The starting design is an 86-residue helical minibinder set against a bacteriocin immunity protein from Leuconostoc. Every structure and every binding outcome described here comes from computation rather than measurement.

The target sequence is: MQKDEKVETMLDQMSVAFSDEDVKNQPELREMIFNYAQELTKTQNTGLVATKMVKSLVQYYWITKTQLPEAAIELHHQIKRDATVYDGIAMSAMLLPVWF

The starting binder sequence is: SELLLRIINRYMDMATEFAPENYEPSGKSPEEYARMLAKAAHETMEEARERVAEAEASGEYDSDEIVDEFVRRLERALAEVERELN

This is the structural model for those sequences.
Amino acid sequence: MQKDEKVETMLDQMSVAFSDEDVKNQPELREMIFNYAQELTKTQNTGLVATKMVKSLVQYYWITKTQLPEAAIELHHQIKRDATVYDGIAMSAMLLPVWF
Amino acid sequence: SELLLRIINRYMDMATEFAPENYEPSGKSPEEYARMLAKAAHETMEEARERVAEAEASGEYDSDEIVDEFVRRLERALAEVERELN
């Protein structure tokens, strides 16, 4: 069975964020990360999961007006490289007010 | 809120669709371009959130009209980014 180093790397990044104390305080965010990790394990498709997740983080931020923990911000930066550059730019633009 | 999600998703589509024609020739870093988009659209998105909250609290509103209004405003904001890029 072939292992994809990209999949293992992204699962590790998701695991770090999932374990973060501030992420644990936002159950909906924690569940999102868990569900995408399950999808990544099943599909082995880092590009698709990265694209979905960067969009989900934007939706979560604007719908809830909840400040994203630094660990979730870092996860976004780590995975956006696997989404298209255009999705990464557009989603980062929607999150910039949170950083400032 | 399904109404706010419609506006968010329309913005994300528009920003992604415009990037090949205006980001690629700009010479900007992805971060610089994202800041220009954010600056242009931020106020409109905050106003959209407020307008949607008012509409949902009232219970009497036209969803398509609200979405169309804010999509047009976001299109104008993105057009200003394009002009600044020359």

The binder meets the target with its first two helices. On helix 1, L4, L5 and I8 cover a helical patch formed by target Q59, W62 and I63, while N9 hydrogen bonds to target Q59 and M12 lies among target K55, V58 and M91. On helix 2, M45, E46 and R49 gather around target W62, and A34 rests against target S92. This design is the first baseline, and a mutant replaces the baseline only by improving on it.

The first mutant carries M12G in helix 1, and predicted affinity decreases. The methionine spans target K55, V58 and M91, bridging two stretches of target helix, whereas the glycine mutant cannot be placed on the target with confidence. The likely cost is lost hydrophobic packing, perhaps compounded by glycine's tendency to loosen a helix.

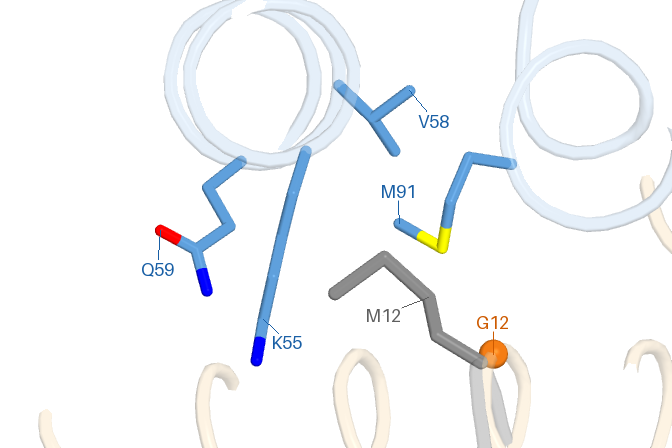
The M12G swap beside target K55, V58, Q59 and M91, with the old side chain in gray, the new residue in orange and target residues in blue. Dashes in these pictures mark polar contacts in a single prediction; a bond that most other predictions lack is treated as absent in the text.

R49Y, in helix 2, also lowers predicted affinity. The arginine lies against target W62 and K65 and hydrogen bonds to the W62 backbone. With tyrosine, no reliable binding arrangement emerges. A rigid ring probably cannot reproduce the way a long, flexible arginine both packs and reaches the backbone.

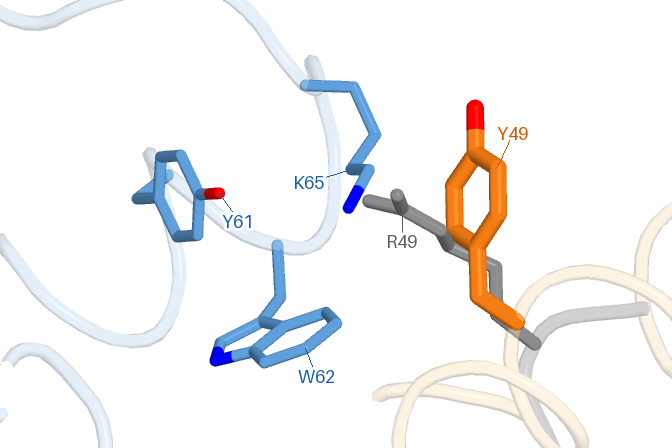
The R49Y swap beside target Y61, W62 and K65.

With P20A in helix 1, predicted affinity increases greatly. The proline has no consistent contact with the target, but the alanine sits against target Y86. Proline also lacks the amide hydrogen that helical bonding requires, so its removal may help this part of the helix settle onto the target. P20A is kept in the new baseline.

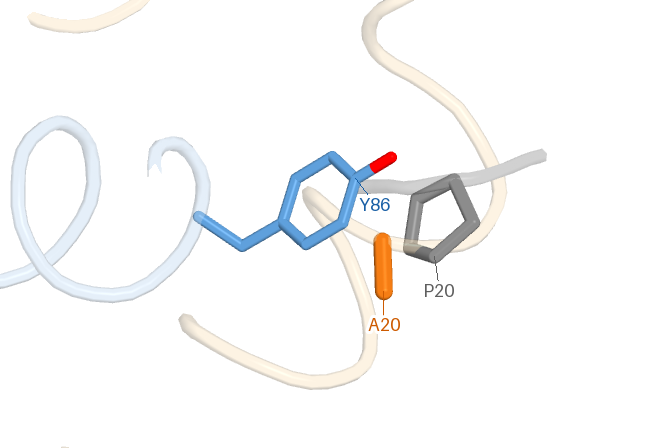
The P20A swap beside target Y86.

The A34E swap in helix 2 leaves predicted affinity about the same. In the baseline, the alanine touches target S92 and A93. Glutamate keeps both, reaches target I89 and forms a salt bridge with target K80. Elsewhere, binder E46 gains a salt bridge to target K65, while binder P30 loses target I89. The added charge pairs bring no evident net benefit, perhaps because they compete with water, and alanine stays.

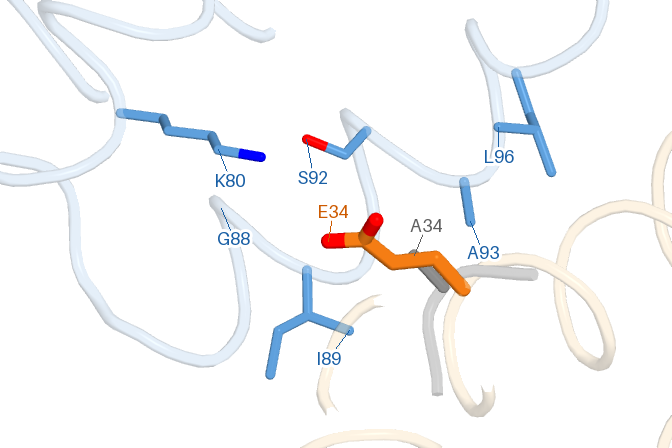
The A34E swap beside target K80, I89, S92 and A93.

Predicted affinity decreases with L5S, near the start of helix 1. Leucine covers target Q59 and I63, whereas serine offers only a hydrogen bond to Q59. That bond apparently does not repay the lost nonpolar contact, and the leucine is retained.

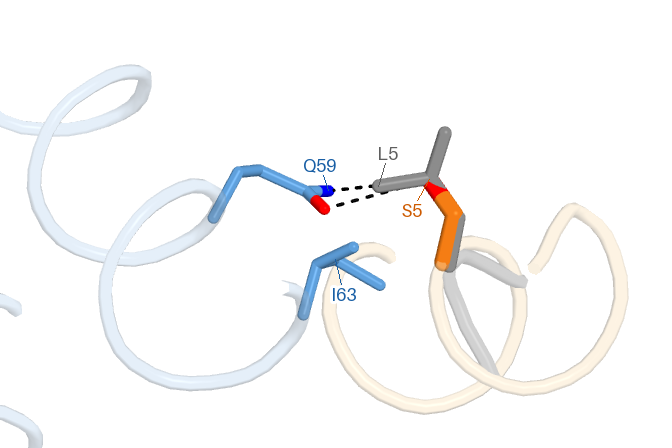
The L5S swap beside target Q59 and I63.

The M12Y mutant shows a large decrease in predicted affinity. In the current baseline, methionine nestles among target K55, V58, Q59, M91 and M94. Tyrosine keeps K55 and M94 but trades the others for target A90 and D87, hydrogen bonding to the latter. Binder T16 loses its own hydrogen bond and packing with D87, and binder P30 loses target I89, although binder D13 gains a salt bridge to target K55. Taken with the glycine result, this suggests a site that needs filling and suits a pliable side chain better than a stiff ring.

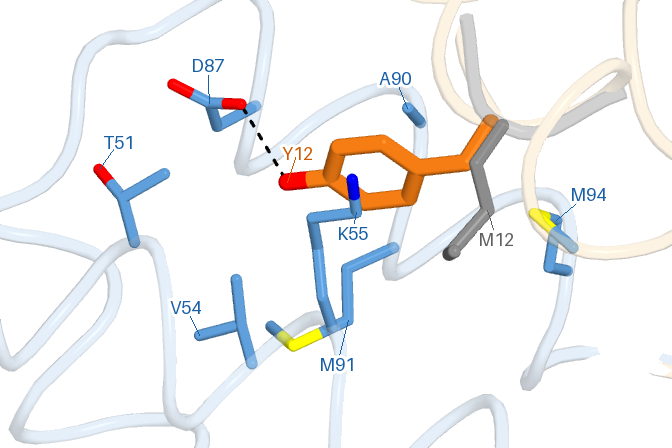
The M12Y swap beside target K55, D87, A90, M91 and M94.

Back at position 20, A20Q increases predicted affinity. Both alanine and glutamine lean on target Y86, so no new partner explains the gain. The longer glutamine may cover more of the aromatic ring while remaining comfortable in a helix. Q20 is carried forward.

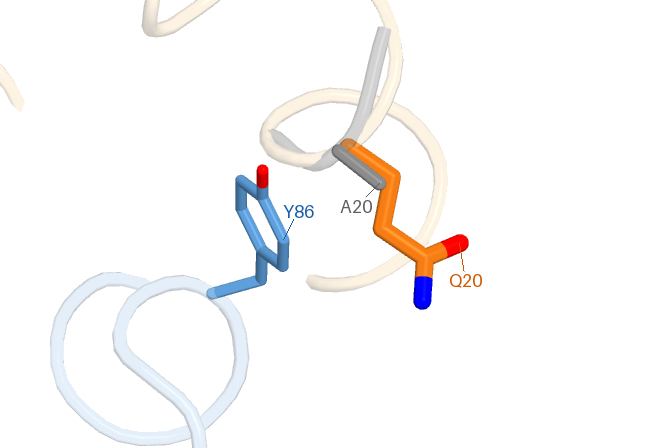
The A20Q swap beside target Y86.

M45L, in helix 2, makes no appreciable difference to predicted affinity. Leucine contacts target W62 as methionine does, which suggests that either hydrophobic side chain can serve beside the indole ring. The baseline keeps M45.

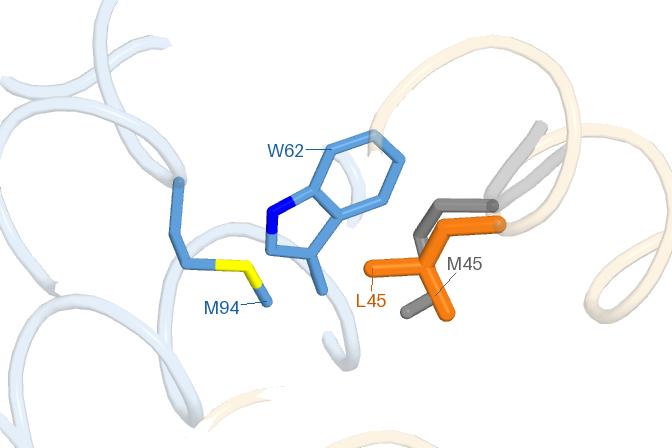
The M45L swap beside target W62 and M94.

Predicted affinity also holds roughly steady with A34V. Valine preserves the alanine's contacts with target S92 and A93 and adds I89, but binder P30 loses I89 and binder Y23 loses target Y86. The local gain seems to be offset by these losses, and the swap is not adopted.

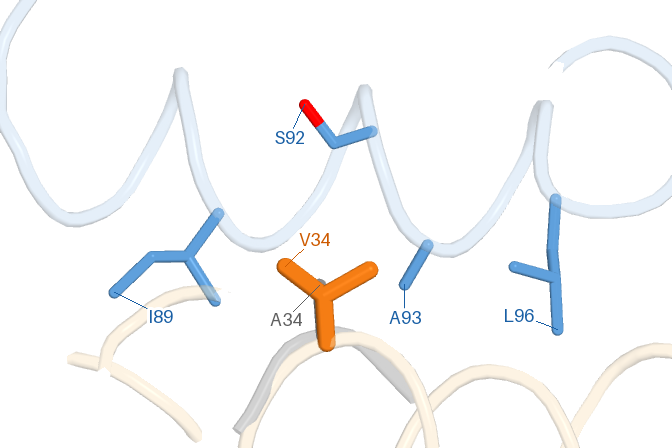
The A34V swap beside target I89, S92, A93 and L96.

At the same position, A34L decreases predicted affinity. Leucine touches target I89 and A93 but gives up S92. Binder Y11 also parts from target M94, and binder Y23 and E24 from target Y86. Since glutamate and valine are tolerated, size alone is an unlikely cause; leucine's bulky, forked end may nudge the neighboring surfaces apart.

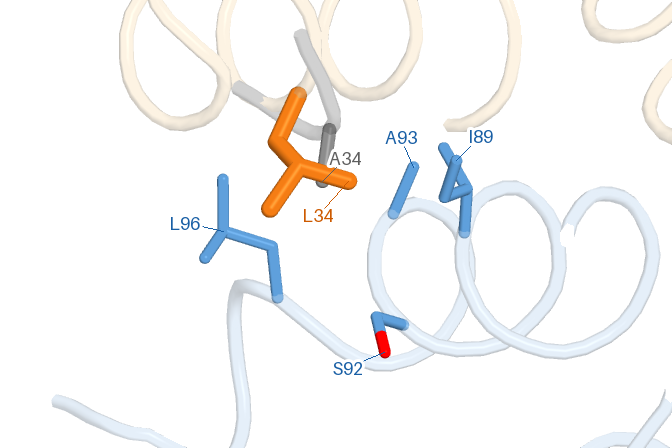
The A34L swap beside target I89, S92, A93 and L96.

The Q20R mutant is essentially level with the baseline in predicted affinity. Arginine lies against target Y86 as glutamine does, while binder A34 loses its contact with target S92. A long polar side chain appears to suit this position, with no clear advantage from a positive charge. Q20 remains.

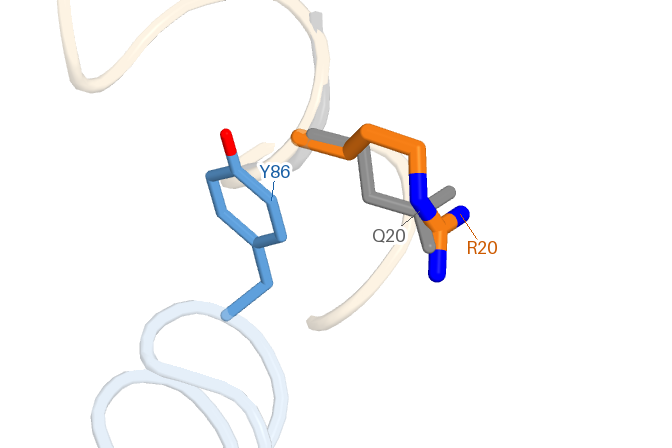
The Q20R swap beside target Y86.

In helix 3, F70M raises predicted affinity. Neither phenylalanine nor methionine makes a persistent contact with the target, so the effect is presumably indirect. Binder A19 and A34 gain contact with target I89 and binder P30 with target V85, while binder Y23 loses target Y86. A more flexible residue may let the binder's helices repack and fit this patch more closely. M70 joins Q20 in the baseline.

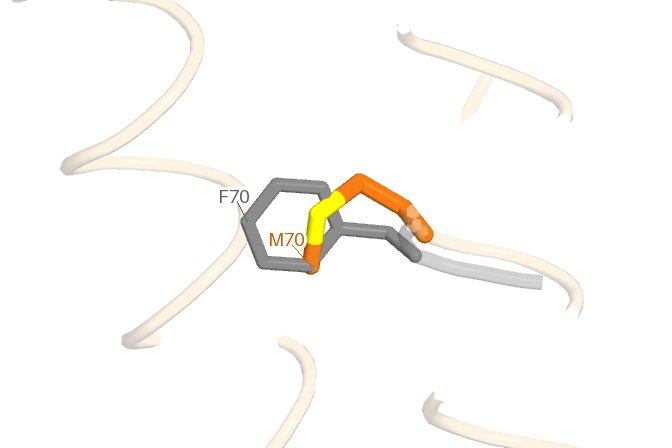
The F70M swap, with no target residue near enough to be drawn.

Predicted affinity is little changed by R35W in helix 2. The arginine only grazes target L96, whereas tryptophan packs against it. Binder Y23 regains target Y86, but binder H42 loses its hydrogen bond to the L96 backbone. The added packing and the lost bond may cancel, and R35 stays.

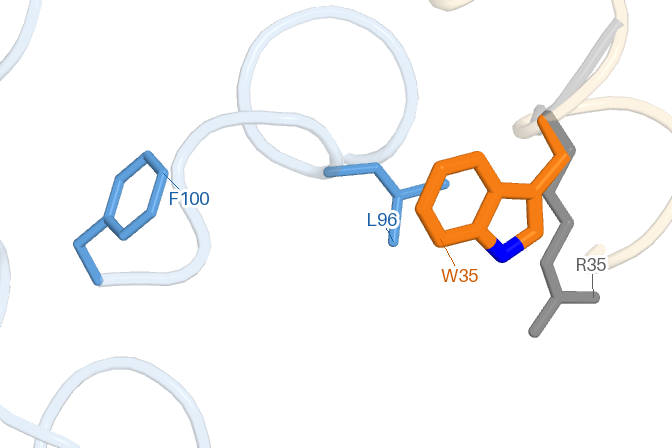
The R35W swap beside target L96 and F100.

I8L, in helix 1, brings a decrease in predicted affinity. Leucine keeps the isoleucine's contacts with target Q59, W62 and I63 and adds V58, and binder L5 picks up target I63. However, binder Y11 and M12 both lose target M94, and the salt bridge from binder E46 to target K65 disappears. The two side chains are isomers, so the position of the branch probably affects how the whole helix sits.

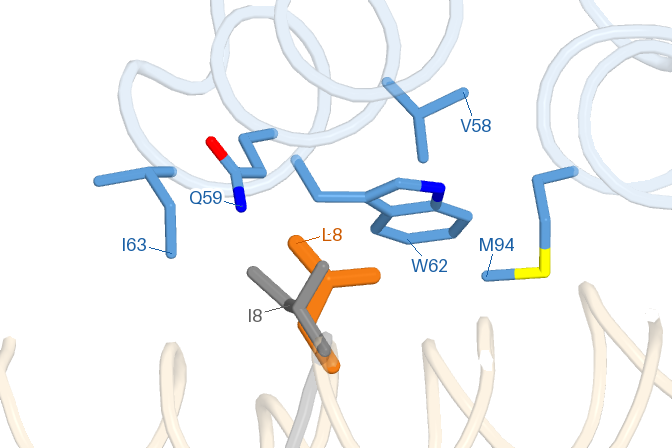
The I8L swap beside target V58, Q59, W62, I63 and M94.

With R49F, predicted affinity falls. Phenylalanine still touches target K65 but loses both the packing with target W62 and the hydrogen bond to its backbone. Farther away, binder A19 and A34 lose target I89, and binder P30 loses target V85. Both aromatic replacements thus fare worse than arginine, consistent with a need for its reach and hydrogen bonding.

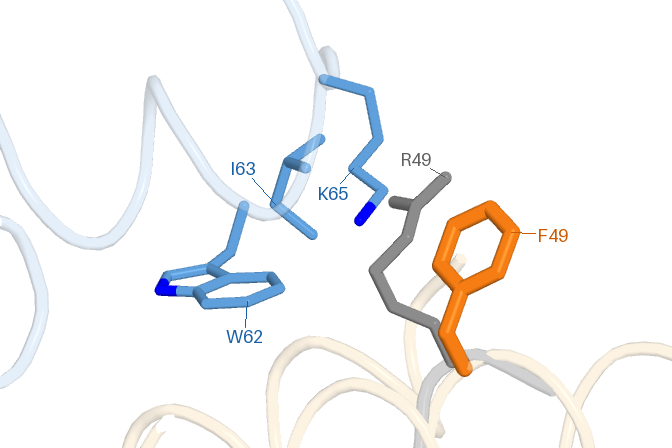
The R49F swap beside target W62, I63 and K65.

The A19G swap in helix 1 decreases predicted affinity. Alanine contacts target Y86 and I89, while glycine merely brushes Y86. Binder Y23 regains Y86, but binder Y11, P30 and A34 lose target M94, V85 and I89, respectively. The alanine's methyl group likely both fills space at the interface and steadies the helix, and it is retained.

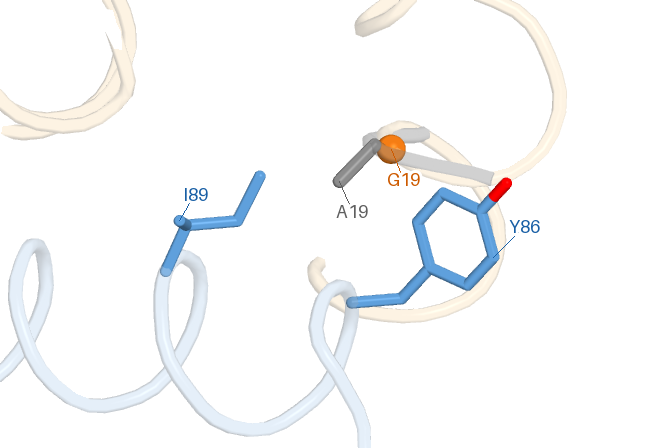
The A19G swap beside target Y86 and I89.

The best design overall differs from the start by P20Q, reached through alanine, and F70M. Its predicted affinity is far higher than that of the starting design, and its interface is modelled with confidence.

The final binder sequence is: SELLLRIINRYMDMATEFAQENYEPSGKSPEEYARMLAKAAHETMEEARERVAEAEASGEYDSDEIVDEMVRRLERALAEVERELN

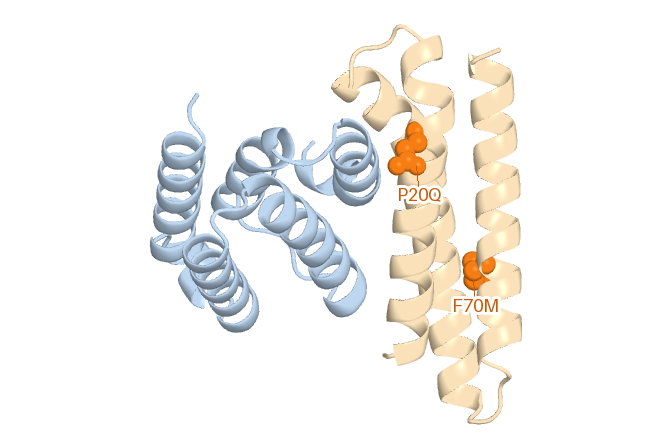
The final complex, with the target in pale blue, the binder in pale orange and the changed side chains, Q20 and M70, as orange spheres.

The predictions favor a binder that covers two adjoining helical patches on this target. Around target K55 to K65, they favor nonpolar leucine at binder position 5, isoleucine at 8, a flexible methionine at 12 that also reaches target M91 and M94, and arginine at 49 to pack on target W62 and bond to its backbone. Either methionine or leucine serves at 45. Around target V85 to P97, they favor alanine over glycine at binder position 19, a long polar residue such as glutamine or arginine at 20 against target Y86, and alanine at 34, where valine and glutamate are tolerated without benefit. Hydrogen bonds from binder N9, T16, E24 and H42 also feature in the modelled interface, although no swap tests them directly. Away from the contact surface, methionine is preferred to phenylalanine at 70.

The predictions disfavor proline at binder position 20, glycine at 12 or 19, serine at 5, tyrosine at 12, tyrosine or phenylalanine at 49, and leucine at 8 or 34. An extra salt bridge or hydrophobic contact is no guarantee of higher predicted affinity, particularly when it comes at the expense of contacts the binder already makes.